# Side-chain replacements in a minibinder against a DUF1883 domain-containing protein

Target, a DUF1883 domain-containing protein: MAHSFSYTHYDLDMQRAGTVIEITLSAIANVRLMSHGNFDLFKNARQHKFLGGVAKQSPVRLKIPDNGHWHVVVDMEGHPGKAESSIKAVPAAPQKPVQRFSAAS

Starting minibinder: MDLRKLYWDIQLSLADAVNAAPKDPSPPQFQEEASGDMKKNFKSLRRVFLISMELFSGSKKAQKILKKGIKTIDKILKELQ

Here is the predicted structure of the unmutated complex.
């Protein structure tokens, strides 16, 4: 079945649990963080589970709950307008070099 | 009635409740469930509102928003019977 509303899709590939996904939005939008299986269900207009929800503020930060293949979808559930978006991943345990702390002093 | 608009507006009120709660670098994440069946969608959203009331029990602003949202959902579900 075809999906009933348009959406922006970000394939995050394999992600580690605890990684924070940061989504920047230009307007109010619905943000869905989905496992690969749930994205397949969503894509085929099936019942699916997701983390996130409608966001009125940017950035949106969502944490990857388990190691695996993850996806983010941004949509407006068919309402008029468009939310521009961008996305980045901040690993849970990135060790930034001492250089960051010396710059902060 | 326009069920998609009602569903969207109630989701906006959930966002308002989250924003009224104390800020946290790791904001709470709700497992939501959605489908093409709007009655199921309202039932699922109601469960998220109930969970949110427990999570935000320390915020009077969030409690007020969430209670109003639950009443609105219950009215909609009654009309869909």
């Amino acid at each position: 079945m075809a999906h009933s509303f348009s959406y922006t899709h970000y394939d995050l590939d394999m992600q580690r649990a605890g990684t924070v996904i940061e989504i920047t939005l230009s307007a109010i939008a619905n943000v869905r963080l989905m496992s690969h299986g749930n994205f397949d269900l969503f894509k085929n207009a099936r019942q699916h589970k997701f983390l996130g929800g409608v966001a009125k503020q940017s950035p949106v930060r969502l944490k990857i709950p388990d190691n695996g293949h993850w996806h983010v979808v941004v949509d407006m559930e068919g309402h008029p307008g468009k939310a521009e978006s961008s996305i980045k991943a901040v690993p849970a345990a990135p060790q930034k070099p001492v250089q960051r702390f010396s710059a902060a002093s | 009635m326009d069920l998609r608009k009602l569903y969207w507006d109630i989701q906006l009120s959930l966002a308002d409740a989250v924003n009224a709660a104390p800020k946290d670098p790791s904001p709470p994440q709700f497992q939501e469930e959605a489908s093409g069946d709007m009655k199921k969608n309202f039932k699922s959203l109601r469960r998220v509102f109930l969970i949110s009331m427990e999570l935000f029990s320390g915020s009077k602003k969030a409690q007020k928003i969430l209670k109003k949202g639950i009443k609105t959902i219950d009215k909609i579900l009654k009309e869909l019977q």

All structures and outcomes here were computed, so they reflect predictions rather than measured affinities.

## Q11I/D16F

With Q11I/D16F introduced, predicted affinity fell sharply, and the starting design remained the parent. In binder helix 1, Gln11 had packed against target Val54 and hydrogen-bonded to Glu77, while Asp16 formed a salt bridge with target Lys56. Hydrophobic side chains can make neither polar interaction, but the candidate could not be placed reliably, and neither replacement could be blamed alone.

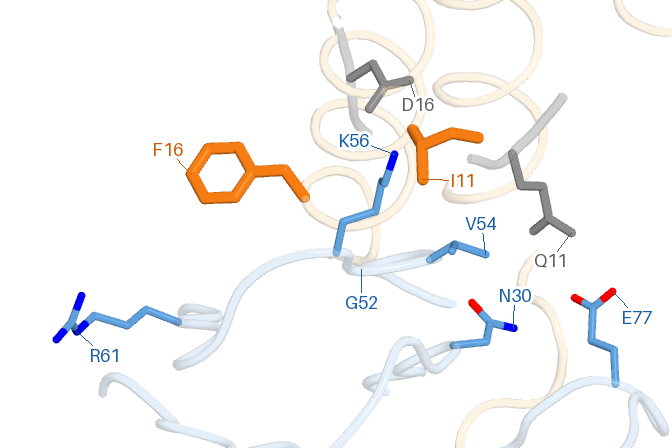
Q11I/D16F overlaid on the parent's pose, with old side chains gray, new ones orange and target residues, including Val54, Lys56 and Glu77, blue. These views use one predicted model apiece and draw its polar contacts as dashes; a bond that most other predictions lack is treated as absent in the text.

## L12V/A34M

The L12V/A34M change left predicted affinity about the same and was not kept. In helix 1, the shorter Val12 still reached target Ile28 and Lys56 but lost Val54. On the binder's strand, Met34 preserved the backbone hydrogen bonds to target His48 and added packing against it, while binder Pro25 gained contact with target Gln57. These differences may have offset each other.

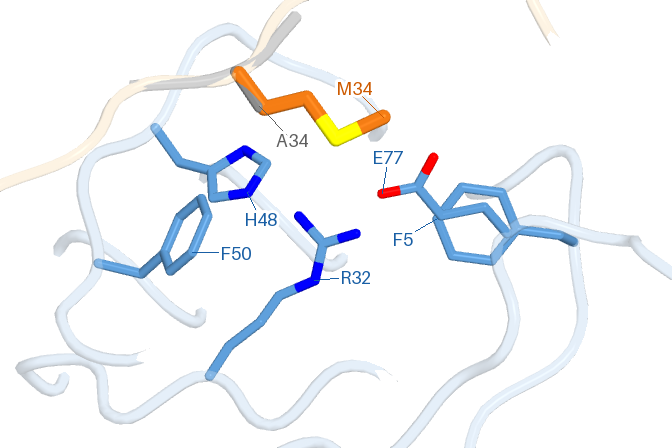
A34M beside target Arg32, His48 and Phe50.

## W8H/A34T

Carrying W8H/A34T, the binder was predicted to bind far worse than the parent, which stayed in place. Trp8 in helix 1 had contacted target Asn30, Val54, Met76, Glu77 and His79, a patch that the smaller, more polar histidine probably could not cover. However, no dependable pose emerged, and the strand replacement opposite target His48 may also have contributed.

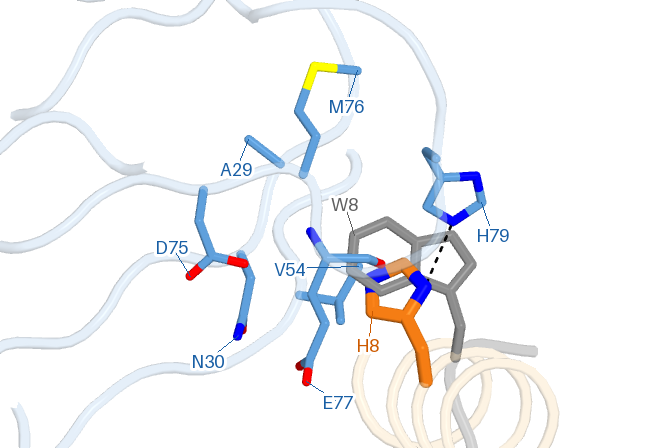
W8H among target Asn30, Val54, Met76, Glu77 and His79.

## S52A

With S52A, modelled affinity rose, and this candidate became the parent. Neither serine nor alanine at this helix 2 position made consistent contact with the target, so the contacts did not explain the gain. Alanine favors helices more than serine does and may have steadied the binder's fold.

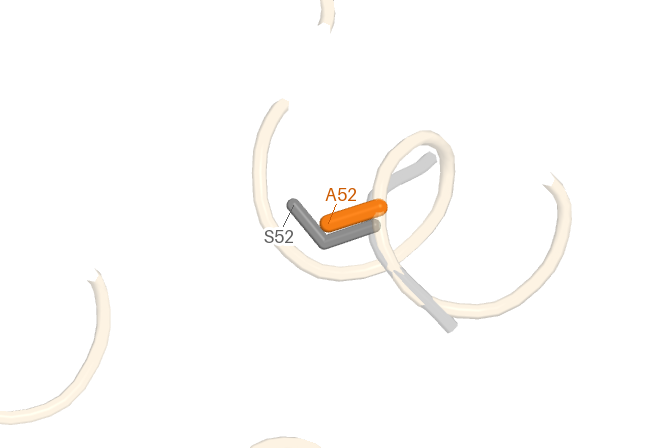
S52A, with no target residue near enough to draw.

## F30D

The F30D replacement greatly decreased predicted affinity and was dropped. Binder Phe30, in the loop before the strand, had only grazed target Phe50 and Leu51, yet the candidate had no reliable binding pose. Perhaps the ring supported the loop's shape, or a carboxylate was poorly suited to those hydrophobic neighbors.

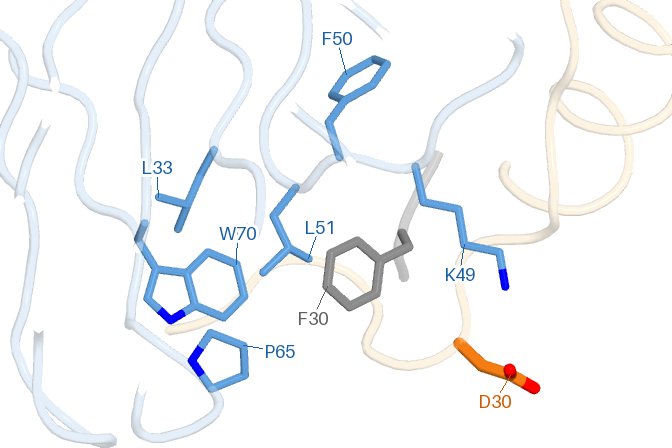
F30D overlaid on the parent's pose, near target Phe50, Leu51 and Trp70.

## L12F

Carrying L12F, the binder fared far worse than the parent in predicted binding, so Leu12 stayed. Phe12 touched the same target residues, Ile28, Val54 and Lys56, leaving no lost contact to explain the drop. Since valine had been tolerated alongside A34M, the site may suit aliphatic side chains better than a bulky, rigid ring.

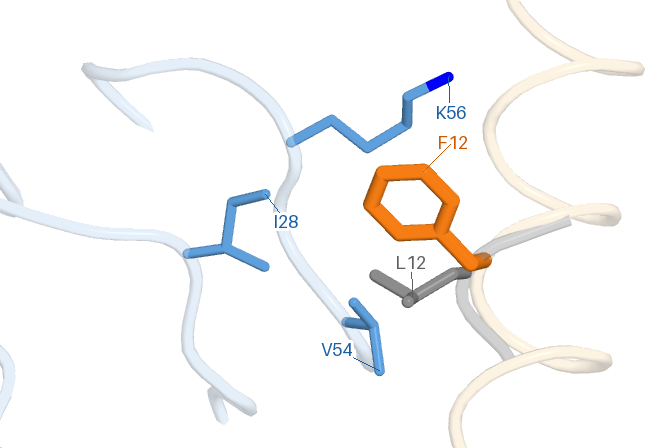
L12F against target Ile28, Val54 and Lys56.

## A15Q

With A15Q introduced, computed affinity fell steeply, and the parent was retained. Ala15 in helix 1 had rested against target Lys56, whereas glutamine only brushed Val54 and Lys56. The binder shifted, and its Leu12 lost contact with target Ile28, suggesting that the helix needed a small residue here to sit close.

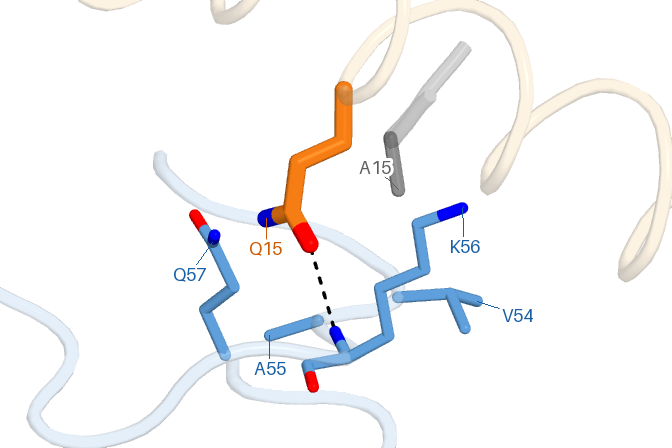
A15Q near target Val54, Lys56 and Gln57.

## Q31E/E32F

The Q31E/E32F change increased predicted affinity and was carried forward with S52A. In the parent, both strand positions had made only glancing contacts. Glu31 now lay against target Lys49 and Leu51, where its charge could complement the lysine. Phe32 packed against target Phe50, Gly52 and Gly53 and made a backbone hydrogen bond to Phe50, also seen in the starting design. Closer strand pairing plausibly helped, though neither replacement was tested alone.

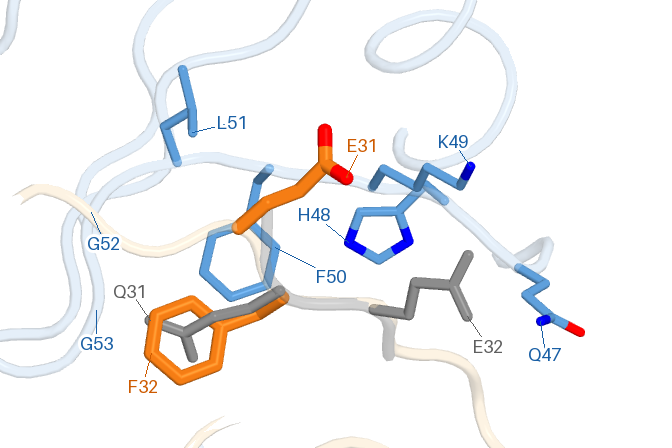
Q31E/E32F alongside target Lys49, Phe50, Leu51, Gly52 and Gly53.

## F32N/K43E

Carrying F32N/K43E, the binder was expected to bind much like the parent, and the pair was not adopted. Asn32 kept the backbone bond and packing with target Phe50 but lost the two glycines, suggesting that the ring was dispensable. Position 43 in helix 2 had no lasting target contact either way. Elsewhere, binder Trp8 gained packing with target Asn30, while binder Glu31 and Glu33 lost theirs with Lys49 and Gln47, respectively.

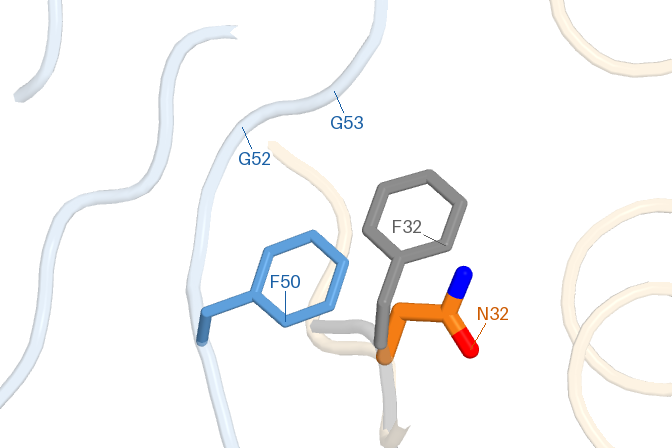
F32N beside target Phe50, Gly52 and Gly53.

## R4H

With R4H introduced, predicted affinity rose, making this candidate the parent. Arg4 in helix 1 had packed against target Glu77 and formed a salt bridge with it. His4 instead made a backbone-mediated hydrogen bond with target His79. Exposed salt bridges often contribute little, which might explain why the exchange was favorable.

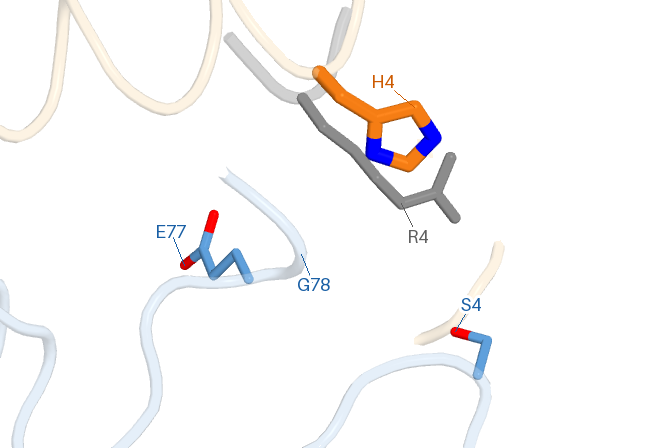
R4H near target Ser4, Glu77 and Gly78.

## Q11G/N19F

The Q11G/N19F change sharply decreased modelled affinity and was discarded. Gly11 lost the hydrogen bond to target Glu77 and most of the contact with Val54, and glycine also tends to destabilize helices. Farther along helix 1, residue 19 only skimmed the target around Gln57, before and after. That made Q11G the likelier cause, although it was not isolated.

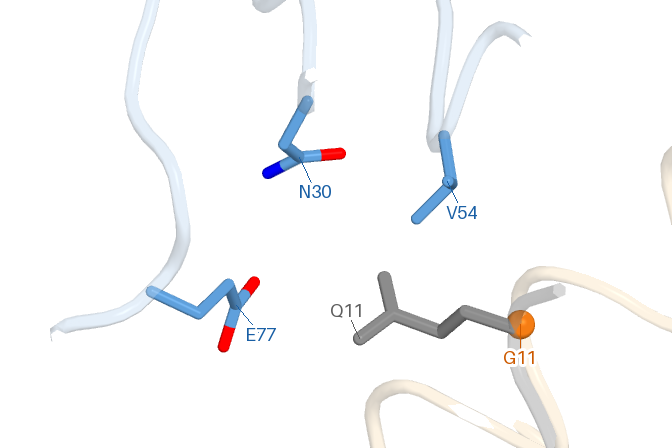
Q11G beside target Asn30, Val54 and Glu77.

## D16W

Carrying D16W, the binder was predicted to bind worse than the parent, so Asp16 stayed. Tryptophan packed against target Lys56 but gave up the salt bridge. Charge pairing apparently suited this lysine better than added aromatic surface did.

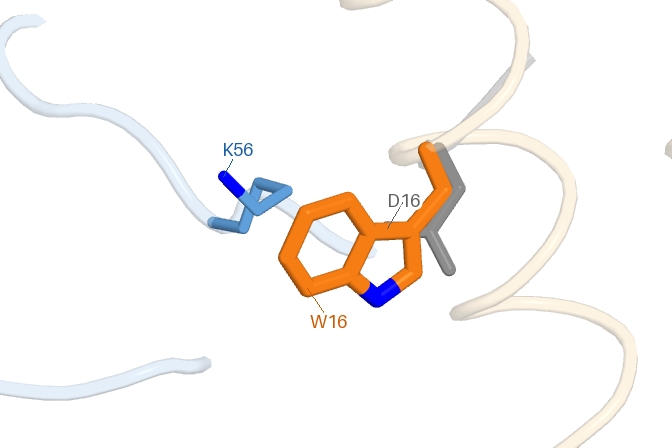
D16W next to target Lys56.

## E33T

With E33T, computed affinity held roughly steady, and the parent was unchanged. On the strand, Thr33 still touched target Gln47 but lost the hydrogen bond to it and the packing with Lys49. Those side-chain interactions seemed to add little.

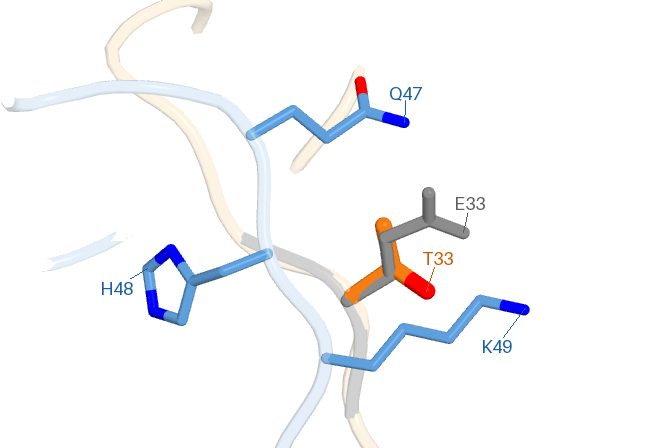
E33T near target Gln47, His48 and Lys49.

## F30A/A34L

The F30A/A34L change greatly reduced predicted affinity and was not kept. In this parent, binder Phe30 and Ala34 made backbone hydrogen bonds with target Gly52 and His48, respectively. These disappeared as the binder shifted, and its Tyr7, Trp8 and Leu12 lost their respective contacts with target Glu77, Ala29 and Ile28. Either replacement could have been responsible, though F30D had already shown position 30 to be sensitive.

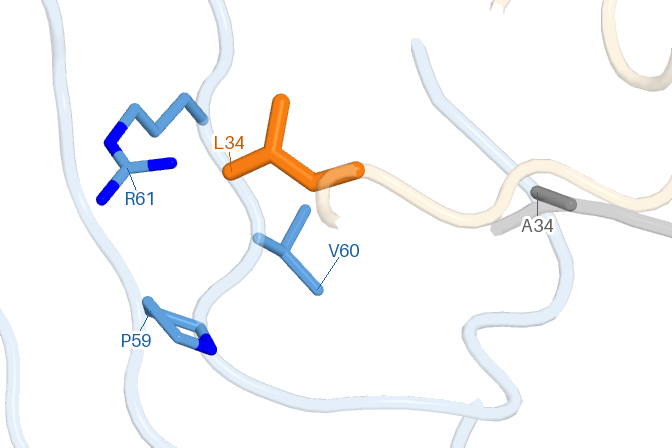
A34L with the parent overlaid on the candidate's pose, near target Pro59, Val60 and Arg61.

## E31Q/F32H

Carrying E31Q/F32H, the binder roughly matched the parent in predicted binding and did not replace it. Gln31 kept contact with target Leu51 but lost Lys49. His32 retained the backbone bond and packing with target Phe50, trading packing against the glycines for a hydrogen bond to the Gly52 backbone. The earlier Q31E/E32F gain may therefore have owed more to removing Glu32 than to either new side chain.

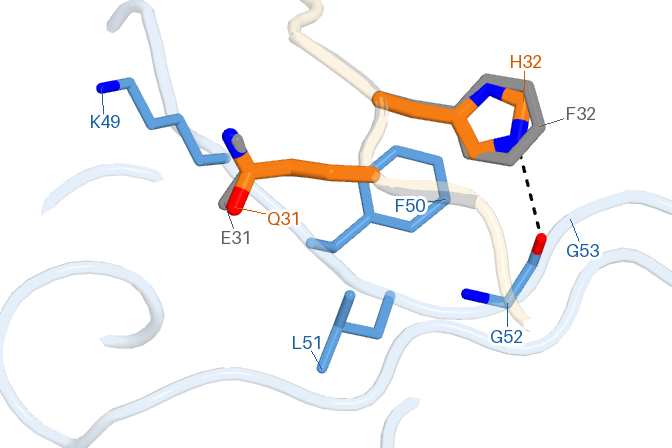
E31Q/F32H alongside target Lys49, Phe50, Leu51 and Gly52.

## A34G

With A34G introduced, predicted affinity fell a long way, and Ala34 was retained. The backbone bonds to target His48 survived, while target Gln47 lost packing with binder Glu33 and gained a hydrogen bond from binder Lys40. Such modest changes hardly explained the drop. Glycine's flexibility may have loosened the end of the strand.

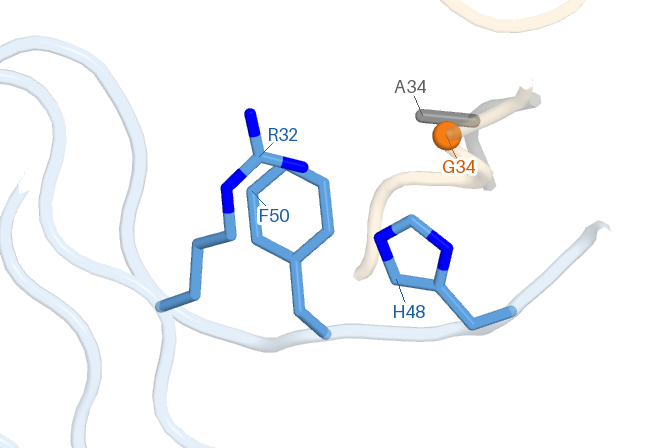
A34G beside target Arg32, His48 and Phe50.

## R4H/Q31E/E32F/S52A

The best design overall combined these replacements and ranked far above the starting design in predicted binding, with a confidently modelled interface.

Final sequence: MDLHKLYWDIQLSLADAVNAAPKDPSPPQFEFEASGDMKKNFKSLRRVFLIAMELFSGSKKAQKILKKGIKTIDKILKELQ

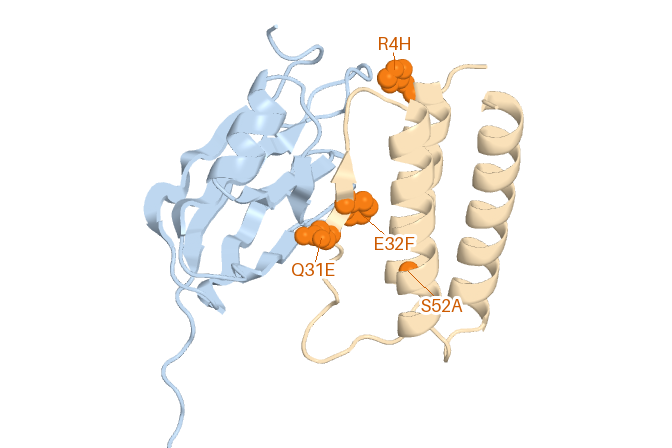
The final complex, with the target pale blue, the binder pale orange and the R4H/Q31E/E32F/S52A side chains as orange spheres.

## What this target wants from a binder

The predictions favored a helix lying against the target's loops. On it, they supported a large aromatic Trp8 near target Met76 and His79, and a polar Gln11 reaching target Glu77, though both were changed only in paired replacements. Single replacements supported an aliphatic Leu12, a small Ala15 and an acidic Asp16 around target Lys56, along with histidine over arginine at binder position 4.

They also favored a binder strand paired through its backbone with target His48 and Phe50. Binder positions 31 to 33 tolerated several side chains, with phenylalanine, asparagine and histidine all serving at 32. The flanks were more sensitive, favoring Phe30 and Ala34, although Met34 was tolerated alongside L12V. Away from the interface, alanine was preferred to serine at binder position 52.

The predictions argued against extra bulk at binder positions 12 and 15, losing the charge at 16, removing the ring at 30 and placing glycine at 34.